Side-chain requirements of a nanobody directed at the RelE toxin

A binding site built on β-strands poses a mixed chemical problem: the binder must cover exposed nonpolar side chains while finding partners for the polar groups that it shields from water. The site examined here, on the toxin RelE from Embleya, was of this kind. Its strands placed phenylalanine, valine and methionine among charged and polar residues, with loops and a helix completing the surface. A nanobody against this site was varied in successive rounds, with a script choosing the substitutions and applying them to the current lead, the best design up to that point. All structures and effects on binding were predictions, plausible estimates at best, and none was measured.

The target sequence, possibly a single domain of the protein, was: MSYLVVYDAPAARQKAGLPQPAVAALNDLESALERDPWSVGGRMHSGLKTMREVAFGAFGFITFVIEDNRVRVSVMNVVWTG

The starting nanobody was: QVQLQESGGGLVQAGGSLRLSCAASGITSSNYLVAWYRQTPGKQRERIAIIFLFGGTPYVDSVKGRFTISRDDAKNTMYLQMNSLIPEDTAVYYCNLFLLRGGSIDEFWGRGTQVTVSS

In silico complex, binder last:
Amino acid sequence: MSYLVVYDAPAARQKAGLPQPAVAALNDLESALERDPWSVGGRMHSGLKTMREVAFGAFGFITFVIEDNRVRVSVMNVVWTG
Amino acid sequence: QVQLQESGGGLVQAGGSLRLSCAASGITSSNYLVAWYRQTPGKQRERIAIIFLFGGTPYVDSVKGRFTISRDDAKNTMYLQMNSLIPEDTAVYYCNLFLLRGGSIDEFWGRGTQVTVSS
């Protein structure tokens, strides 16, 4: 079963501003999230285990929530610090 | 208006320790990332540590196990504990903050504090 990765409006704006190396690294992470978001690693939010953060590439990280009942990952932030 | 001020730099002998502080003012939410950078003359700034939103703290390899980044939200203050210092750690250290607001990312920098490690 494959998860659908979606971006909320703030995250979509952040993604649109990424440089090309960041886009490539994010695409790799999207593929991993589609296969199994529970196994990509990273850190859980202390108050909600479905809400997580994970690094991508050298300078990136995202926050996302796993919605198993909808087979979906909703990305809330995309940050590139490079 | 967010402002950052570093303190705690100075001269220290190799093997010694320093603790840098970064006091933030003008912050009204905890929705931000904090990082420490350093710069030697003639080189680009290097991000050496960052705290992510949910508390992840990646470090560059050259400081892993020696430096610890932390934050105290009650005081809006970030710290860098630097142990087992070596002369190669000599640099200006900068506090950096990324404030997340509705899809915008606003970046703020401190003025820097000099750390000099003598052999």
């Amino acid at each position: 079963m494959s998860y659908l990765v979606v971006y909320d409006a703030p995250a979509a704006r952040q993604k649109a501003g990424l440089p090309q190396p960041a886009v490539a690294a994010l695409n790799d992470l999207e593929s991993a999230l589609e296969r199994d978001p529970w196994s990509v690693g990273g850190r859980m939010h202390s108050g909600l285990k479905t809400m997580r953060e994970v690094a991508f590439g050298a300078f990136g990280f995202i926050t996302f929530v796993i919605e198993d009942n909808r087979v979906r990952v909703s990305v809330m932030n995309v940050v590139w610090t490079g | 208006q967010v402002q950052l001020q570093e303190s705690g730099g100075g001269l220290v002998q190799a093997g010694g320790s320093l603790r840098l502080s970064c006091a933030a003012s003008g912050i009204t939410s905890s929705n931000y990332l904090v990082a420490w950078y350093r710069q030697t003359p003639g080189k680009q700034r290097e991000r050496i540590a960052i705290i992510f939103l949910f508390g992840g703290t990646p470090y560059v390899d050259s400081v892993k196990g020696r430096f610890t980044i932390s934050r105290d939200d009650a005081k809006n203050t970030m710290y860098l504990q630097m142990n087992s210092l070596i002369p190669e750690d000599t640099a200006v250290y900068y506090c950096n903050l990324f404030l997340l607001r509705g899809g915008s990312i606003d970046e703020f920098w401190g003025r820097g504090t000099q750390v000099t490690v003598s052999s």

Residues were numbered sequentially along each chain, without an antibody numbering scheme. In the starting model, residues 53 to 56 of the nanobody's second binding loop, CDR2, made backbone hydrogen bonds to target Glu53. Leu33 in CDR1 rested on target Phe61 and Val79, while CDR3 reached the target's helix and C-terminal segment. Framework residues Tyr37 and Arg47 hydrogen-bonded to target Thr81.

In the first round, G56L in CDR2 came out ahead in the prediction and became the current lead. Leucine kept the glycine's backbone hydrogen bond to target Glu53 and added packing against that residue, which binder Phe52 ceased to touch. A nonpolar side chain can lie along the methylene groups of a glutamate, and this may have been the benefit.

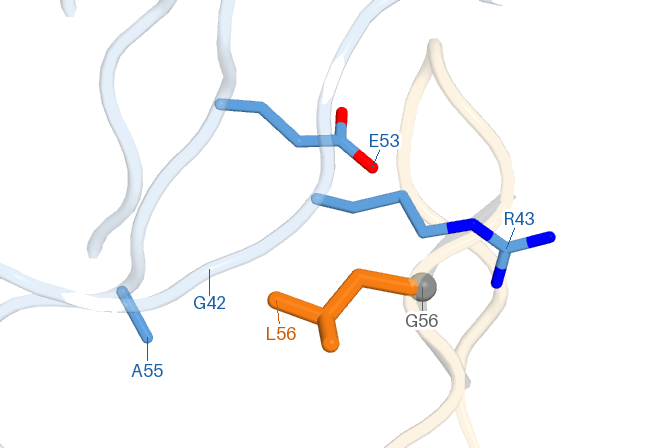
G56L is shown with the old residue in gray, the new side chain in orange and target Gly42, Arg43, Glu53 and Ala55 in blue. Throughout, dashed lines are the polar contacts of just the one model drawn; the discussion ignores those that don't recur across predictions.

F54L, in the same loop, came out behind and was not kept. The phenylalanine had lain against target Met44, His45, Met51, Arg52, Glu53 and Thr63. Leucine no longer reached Met44 or Thr63, and although binder Leu56 gained contact with target Arg43, the smaller side chain probably covered too little of this broad patch.

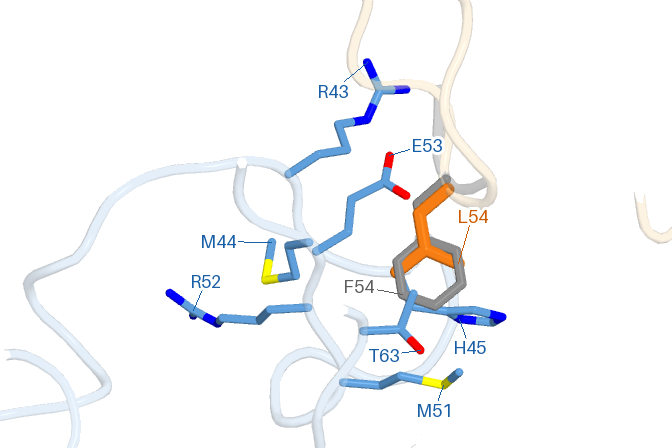
F54L is shown among target Arg43, Met44, His45, Met51, Arg52, Glu53 and Thr63.

The prediction placed P58L, also in CDR2, ahead, and it joined G56L in the current lead. Proline had made no consistent contact, whereas leucine grazed target Ala55, and binder Leu56 now reached target Gly42. With so little direct contact, the gain may have come partly from releasing proline's constraint on the backbone.

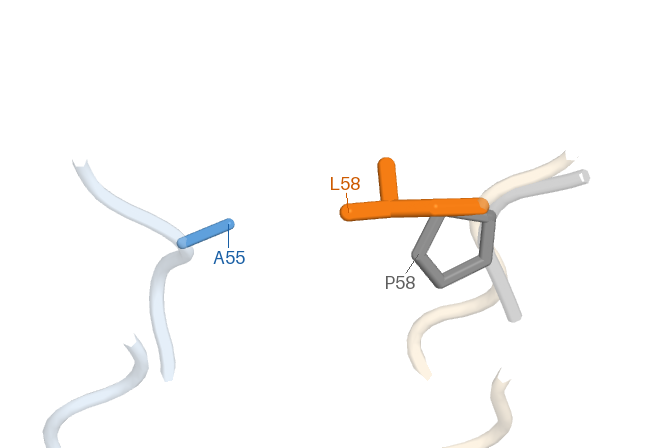
P58L is shown beside target Ala55.

Round four tested G102T in CDR3, which fell behind. In the current lead the glycine only brushed Pro10 of the target helix, and threonine did the same, so the contacts did not explain the loss.

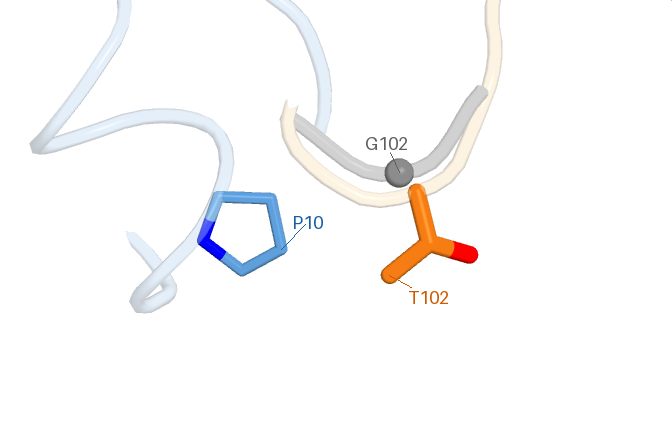
G102T is shown near target Pro10.

The CDR2 substitution L53F came out far behind. Leucine had combined a backbone hydrogen bond to target Glu53 with packing on target Phe61, but the variant could not be placed reliably on the target. The ring may have been a poor fit, although no dependable contacts were available to confirm this.

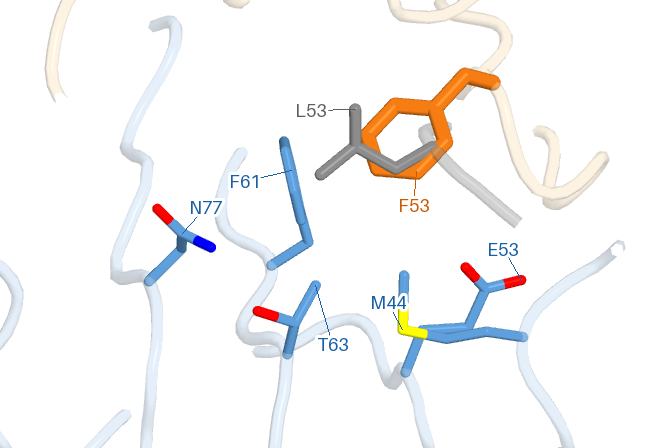
L53F is shown with target Met44, Glu53, Phe61, Thr63 and Asn77.

G102L finished far behind in the sixth round. The glycine's light touch on target Pro10 gave way to a complex with no trustworthy arrangement. Together with the threonine result, this suggested that the loop needed glycine's small size or backbone freedom.

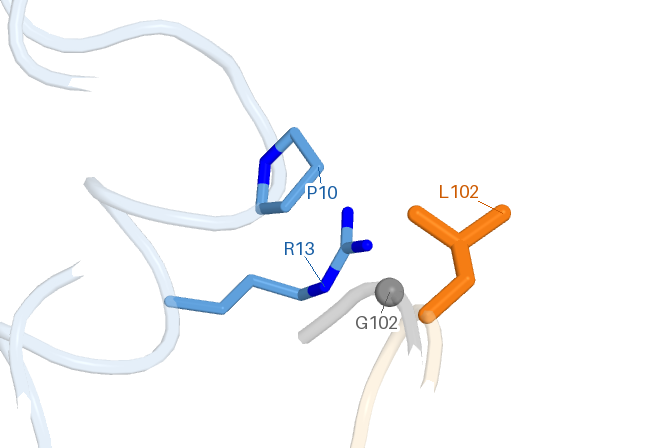
G102L is overlaid on the earlier design's pose, near target Pro10 and Arg13.

F52Y+F98L, spanning CDR2 and CDR3, came out far behind in the prediction. Binder Phe52 had rested on target Phe61 and binder Phe98 on target Thr81, and the variant's placement was uncertain. Either the added hydroxyl or the lost ring could have been responsible, since neither substitution was tested alone.

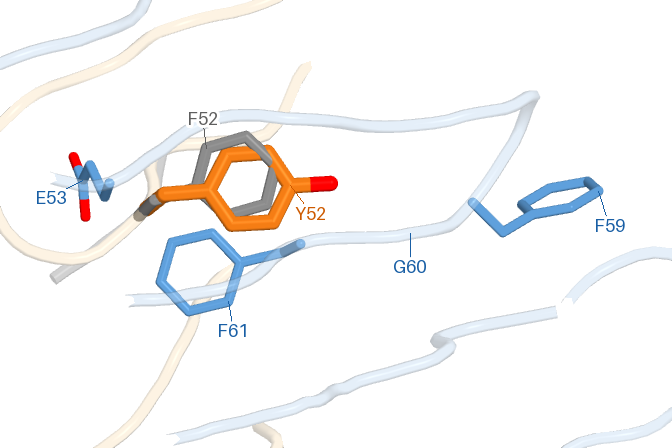
F52Y is overlaid on the earlier design's pose, beside target Glu53, Phe59, Gly60 and Phe61.

In round eight, F52M+L100I came out ahead, and both substitutions were carried forward. Met52 retained the contact with target Phe61 and added one with target Glu53, while Ile100 in CDR3 touched target Asn77 and Val79 as leucine had. Binder Ile50 and Leu58 also gained contact with target Phe61, and binder Leu53 lost it. A flexible methionine may have let the nonpolar side chains settle around that ring, but the gain could not be assigned to either substitution.

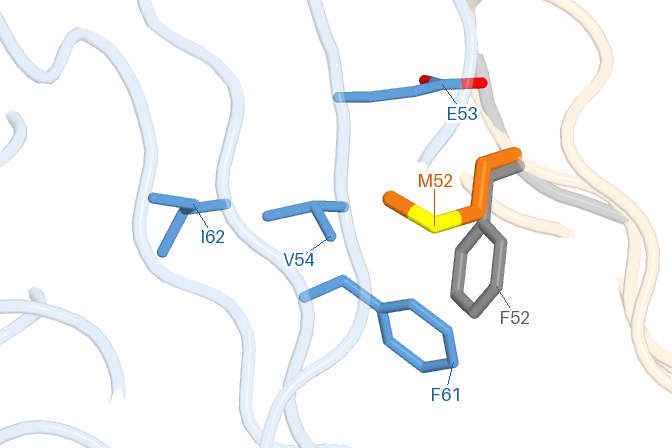
F52M is shown with target Glu53, Val54, Phe61 and Ile62.

Against this new lead, G55I in CDR2 fell far behind. The backbone hydrogen bond to target Glu53 persisted, so the contacts offered no explanation. One possibility was that isoleucine, which branches at the β-carbon next to the backbone, strained the loop.

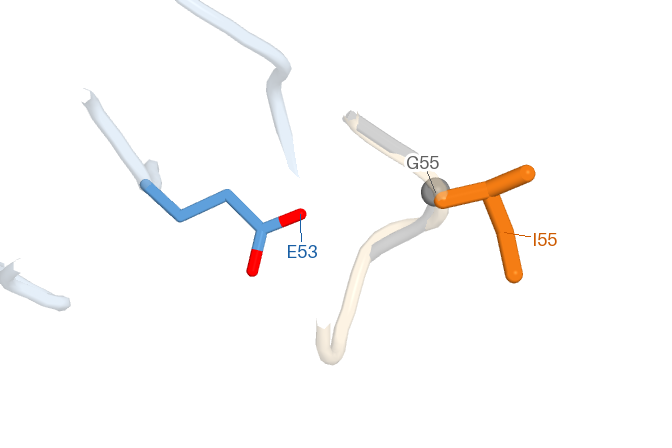
G55I is shown beside target Glu53.

The pair F54L+G103S came out behind. Leu54 again lost target Met44 and Thr63, though it gained a backbone hydrogen bond to target Arg43. In CDR3, Ser103 packed against target Pro10 and Arg13, where glycine had only skimmed the helix. Because F54L had already trailed on its own, the missing ring was the likelier cause.

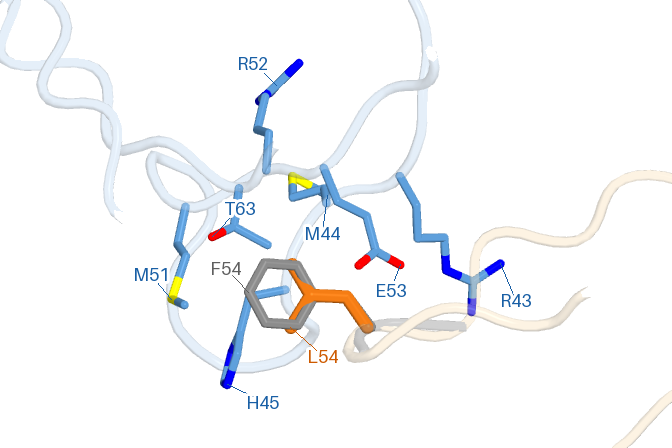
F54L is shown against target Arg43, Met44, His45, Met51, Arg52, Glu53 and Thr63.

Round eleven introduced L53N, which the prediction put far behind. By then the leucine's only steady contact was its backbone hydrogen bond to target Glu53, yet the polar replacement left no reliable binding mode. Leucine may have supported the loop in a way that target contacts did not reveal.

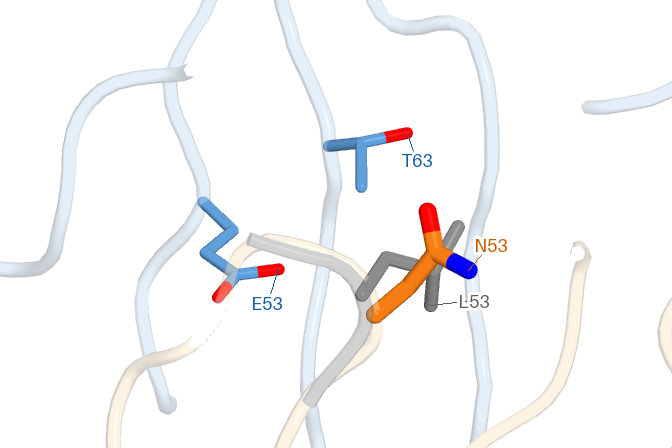
L53N is overlaid on the earlier design's pose, near target Glu53 and Thr63.

L53T likewise came out far behind. Threonine could in principle have made the same backbone bond to target Glu53, but no credible complex emerged. With aromatic, amide and hydroxyl replacements all disfavored, the position appeared to depend on both the shape and the nonpolar character of leucine.

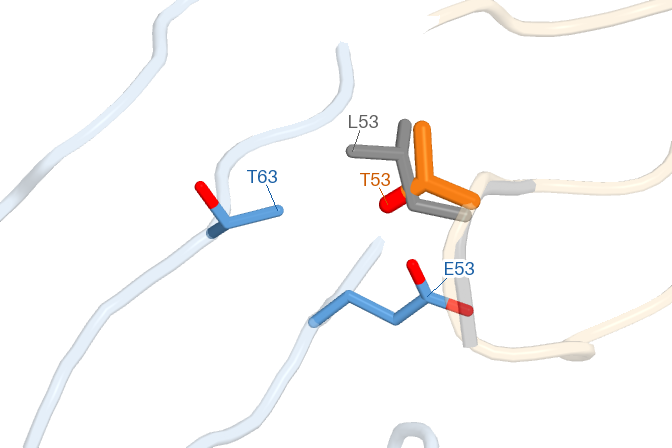
L53T is overlaid on the earlier design's pose, with target Glu53 and Thr63 alongside.

With L56N, the design fell behind the current lead. Leucine had by now covered target Gly42, Arg43, Glu53 and Val54. Asparagine kept the backbone bond to Glu53 but lost Gly42 and Val54, and a new backbone hydrogen bond from binder Phe54 to target Arg43 apparently did not make up for the reduced packing.

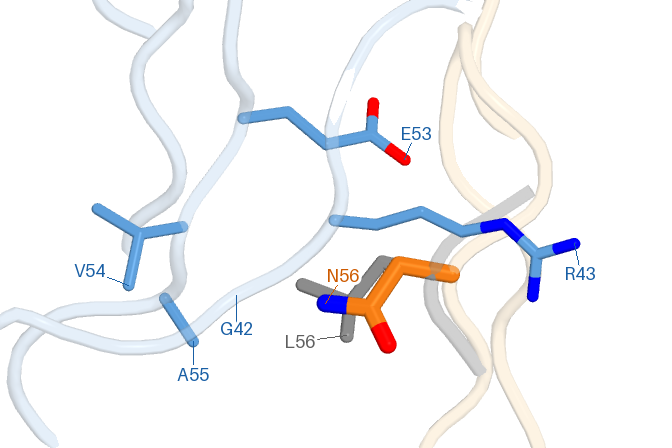
L56N is shown with target Gly42, Arg43, Glu53, Val54 and Ala55.

F54K came out far behind in round fourteen. The ring's extensive contacts gave way to a model in which the nanobody had no well-defined position. Lysine lacked a flat nonpolar face, and its positive charge may have been unwelcome near target Arg52, despite the neighboring Glu53.

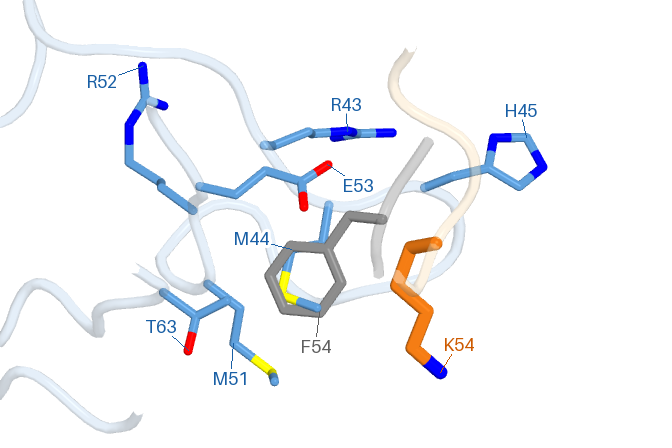
F54K is shown among target Arg43, Met44, His45, Met51, Arg52, Glu53 and Thr63.

The prediction placed G55E+G102I far behind. In the current lead, these glycines made backbone hydrogen bonds to target Glu53 and Gln14 respectively, whereas the variant yielded no dependable geometry. Repulsion between the glutamates was plausible, as was the intolerance of side chains already seen at binder position 102, but the effects could not be separated.

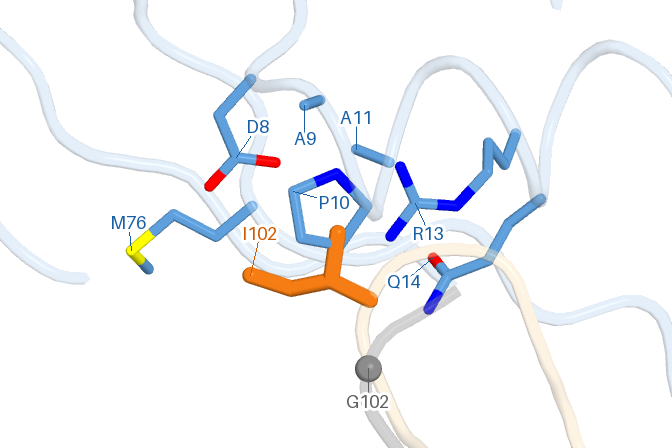
G102I is overlaid on the earlier design's pose, near target residues including Pro10, Arg13, Gln14 and Met76.

G55K came out about level with the current lead and was not adopted. Lysine preserved the backbone hydrogen bond to target Glu53 without forming a salt bridge. Glycine was therefore not essential here, and the earlier isoleucine result more probably reflected shape than the mere presence of a side chain.

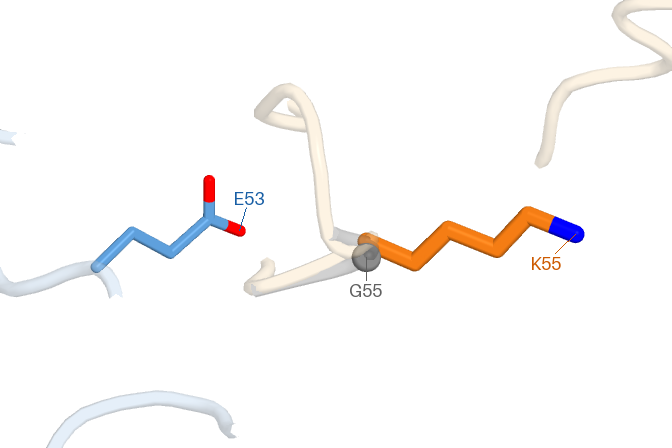
G55K is shown next to target Glu53.

In CDR3, F98W made no appreciable difference to the prediction, and the lead stood. Tryptophan lay against target Thr81 as phenylalanine had, and the larger ring found no additional partner.

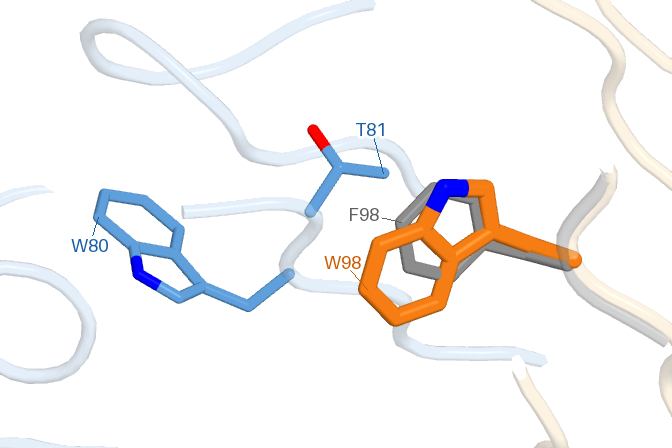
F98W is shown beside target Trp80 and Thr81.

L56I came out far behind. Isoleucine retained the backbone bond and the packing on target Gly42, Arg43 and Glu53, but lost Val54. That alone did not explain the size of the drop, since asparagine had lost more contact at less cost. Branching close to the hydrogen-bonded backbone may have added a penalty.

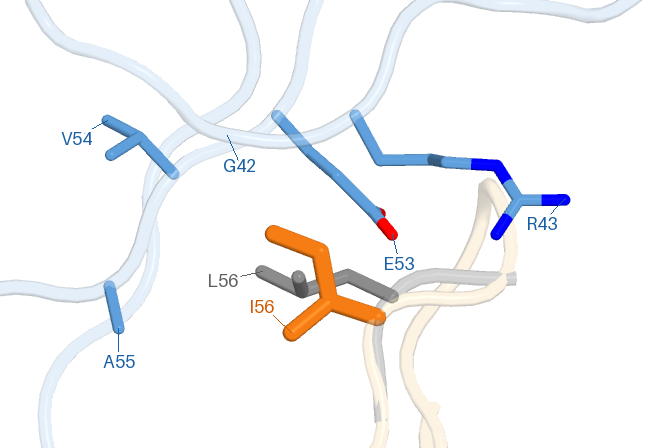
L56I is shown with target Gly42, Arg43, Glu53, Val54 and Ala55.

The best design overall carried F52M+G56L+P58L+L100I. It came out far ahead of the starting nanobody in the prediction, and its interface was modelled with confidence.

Its sequence was: QVQLQESGGGLVQAGGSLRLSCAASGITSSNYLVAWYRQTPGKQRERIAIIMLFGLTLYVDSVKGRFTISRDDAKNTMYLQMNSLIPEDTAVYYCNLFLIRGGSIDEFWGRGTQVTVSS

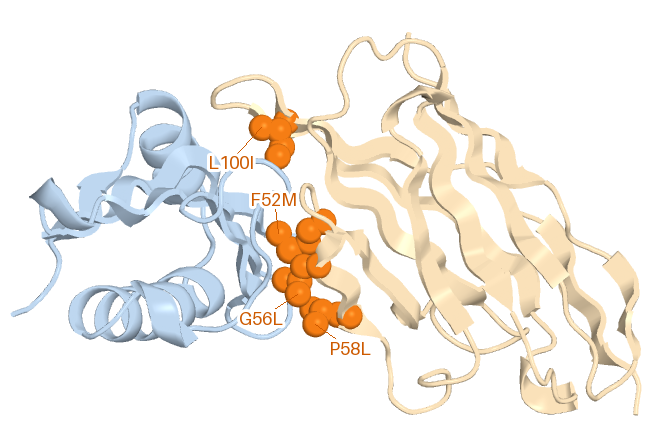
The whole final complex is shown with the target in pale blue, the nanobody in pale orange and the side chains that differ from the start as orange spheres.

Taken together, the predictions favored a binder whose CDR2 backbone, from positions 53 to 56, hydrogen-bonded to target Glu53 amid well-fitted nonpolar side chains. The preferred binder residues were leucine at 53, an aromatic phenylalanine at 54 that reached target Met44 and Thr63, and leucine at 56 spanning target Gly42, Arg43, Glu53 and Val54. In the best design, binder Leu33, Ile50, Met52 and Leu58 surrounded target Phe61, and binder Leu33, Ile100 and Ile105 covered target Val79, although Met52 and Ile100 were supported only as a pair. Target Thr81 took a hydrogen bond from binder Arg47 and accepted either phenylalanine or tryptophan at binder position 98.

On the binder, the predictions disfavored aromatic or polar replacements at 53, leucine or lysine at 54, β-branched isoleucine at 55 or 56, asparagine at 56, and the replacements tried for glycine at 102. Added nonpolar bulk was thus expected to help only where its shape suited both the target surface and the loop that carried it.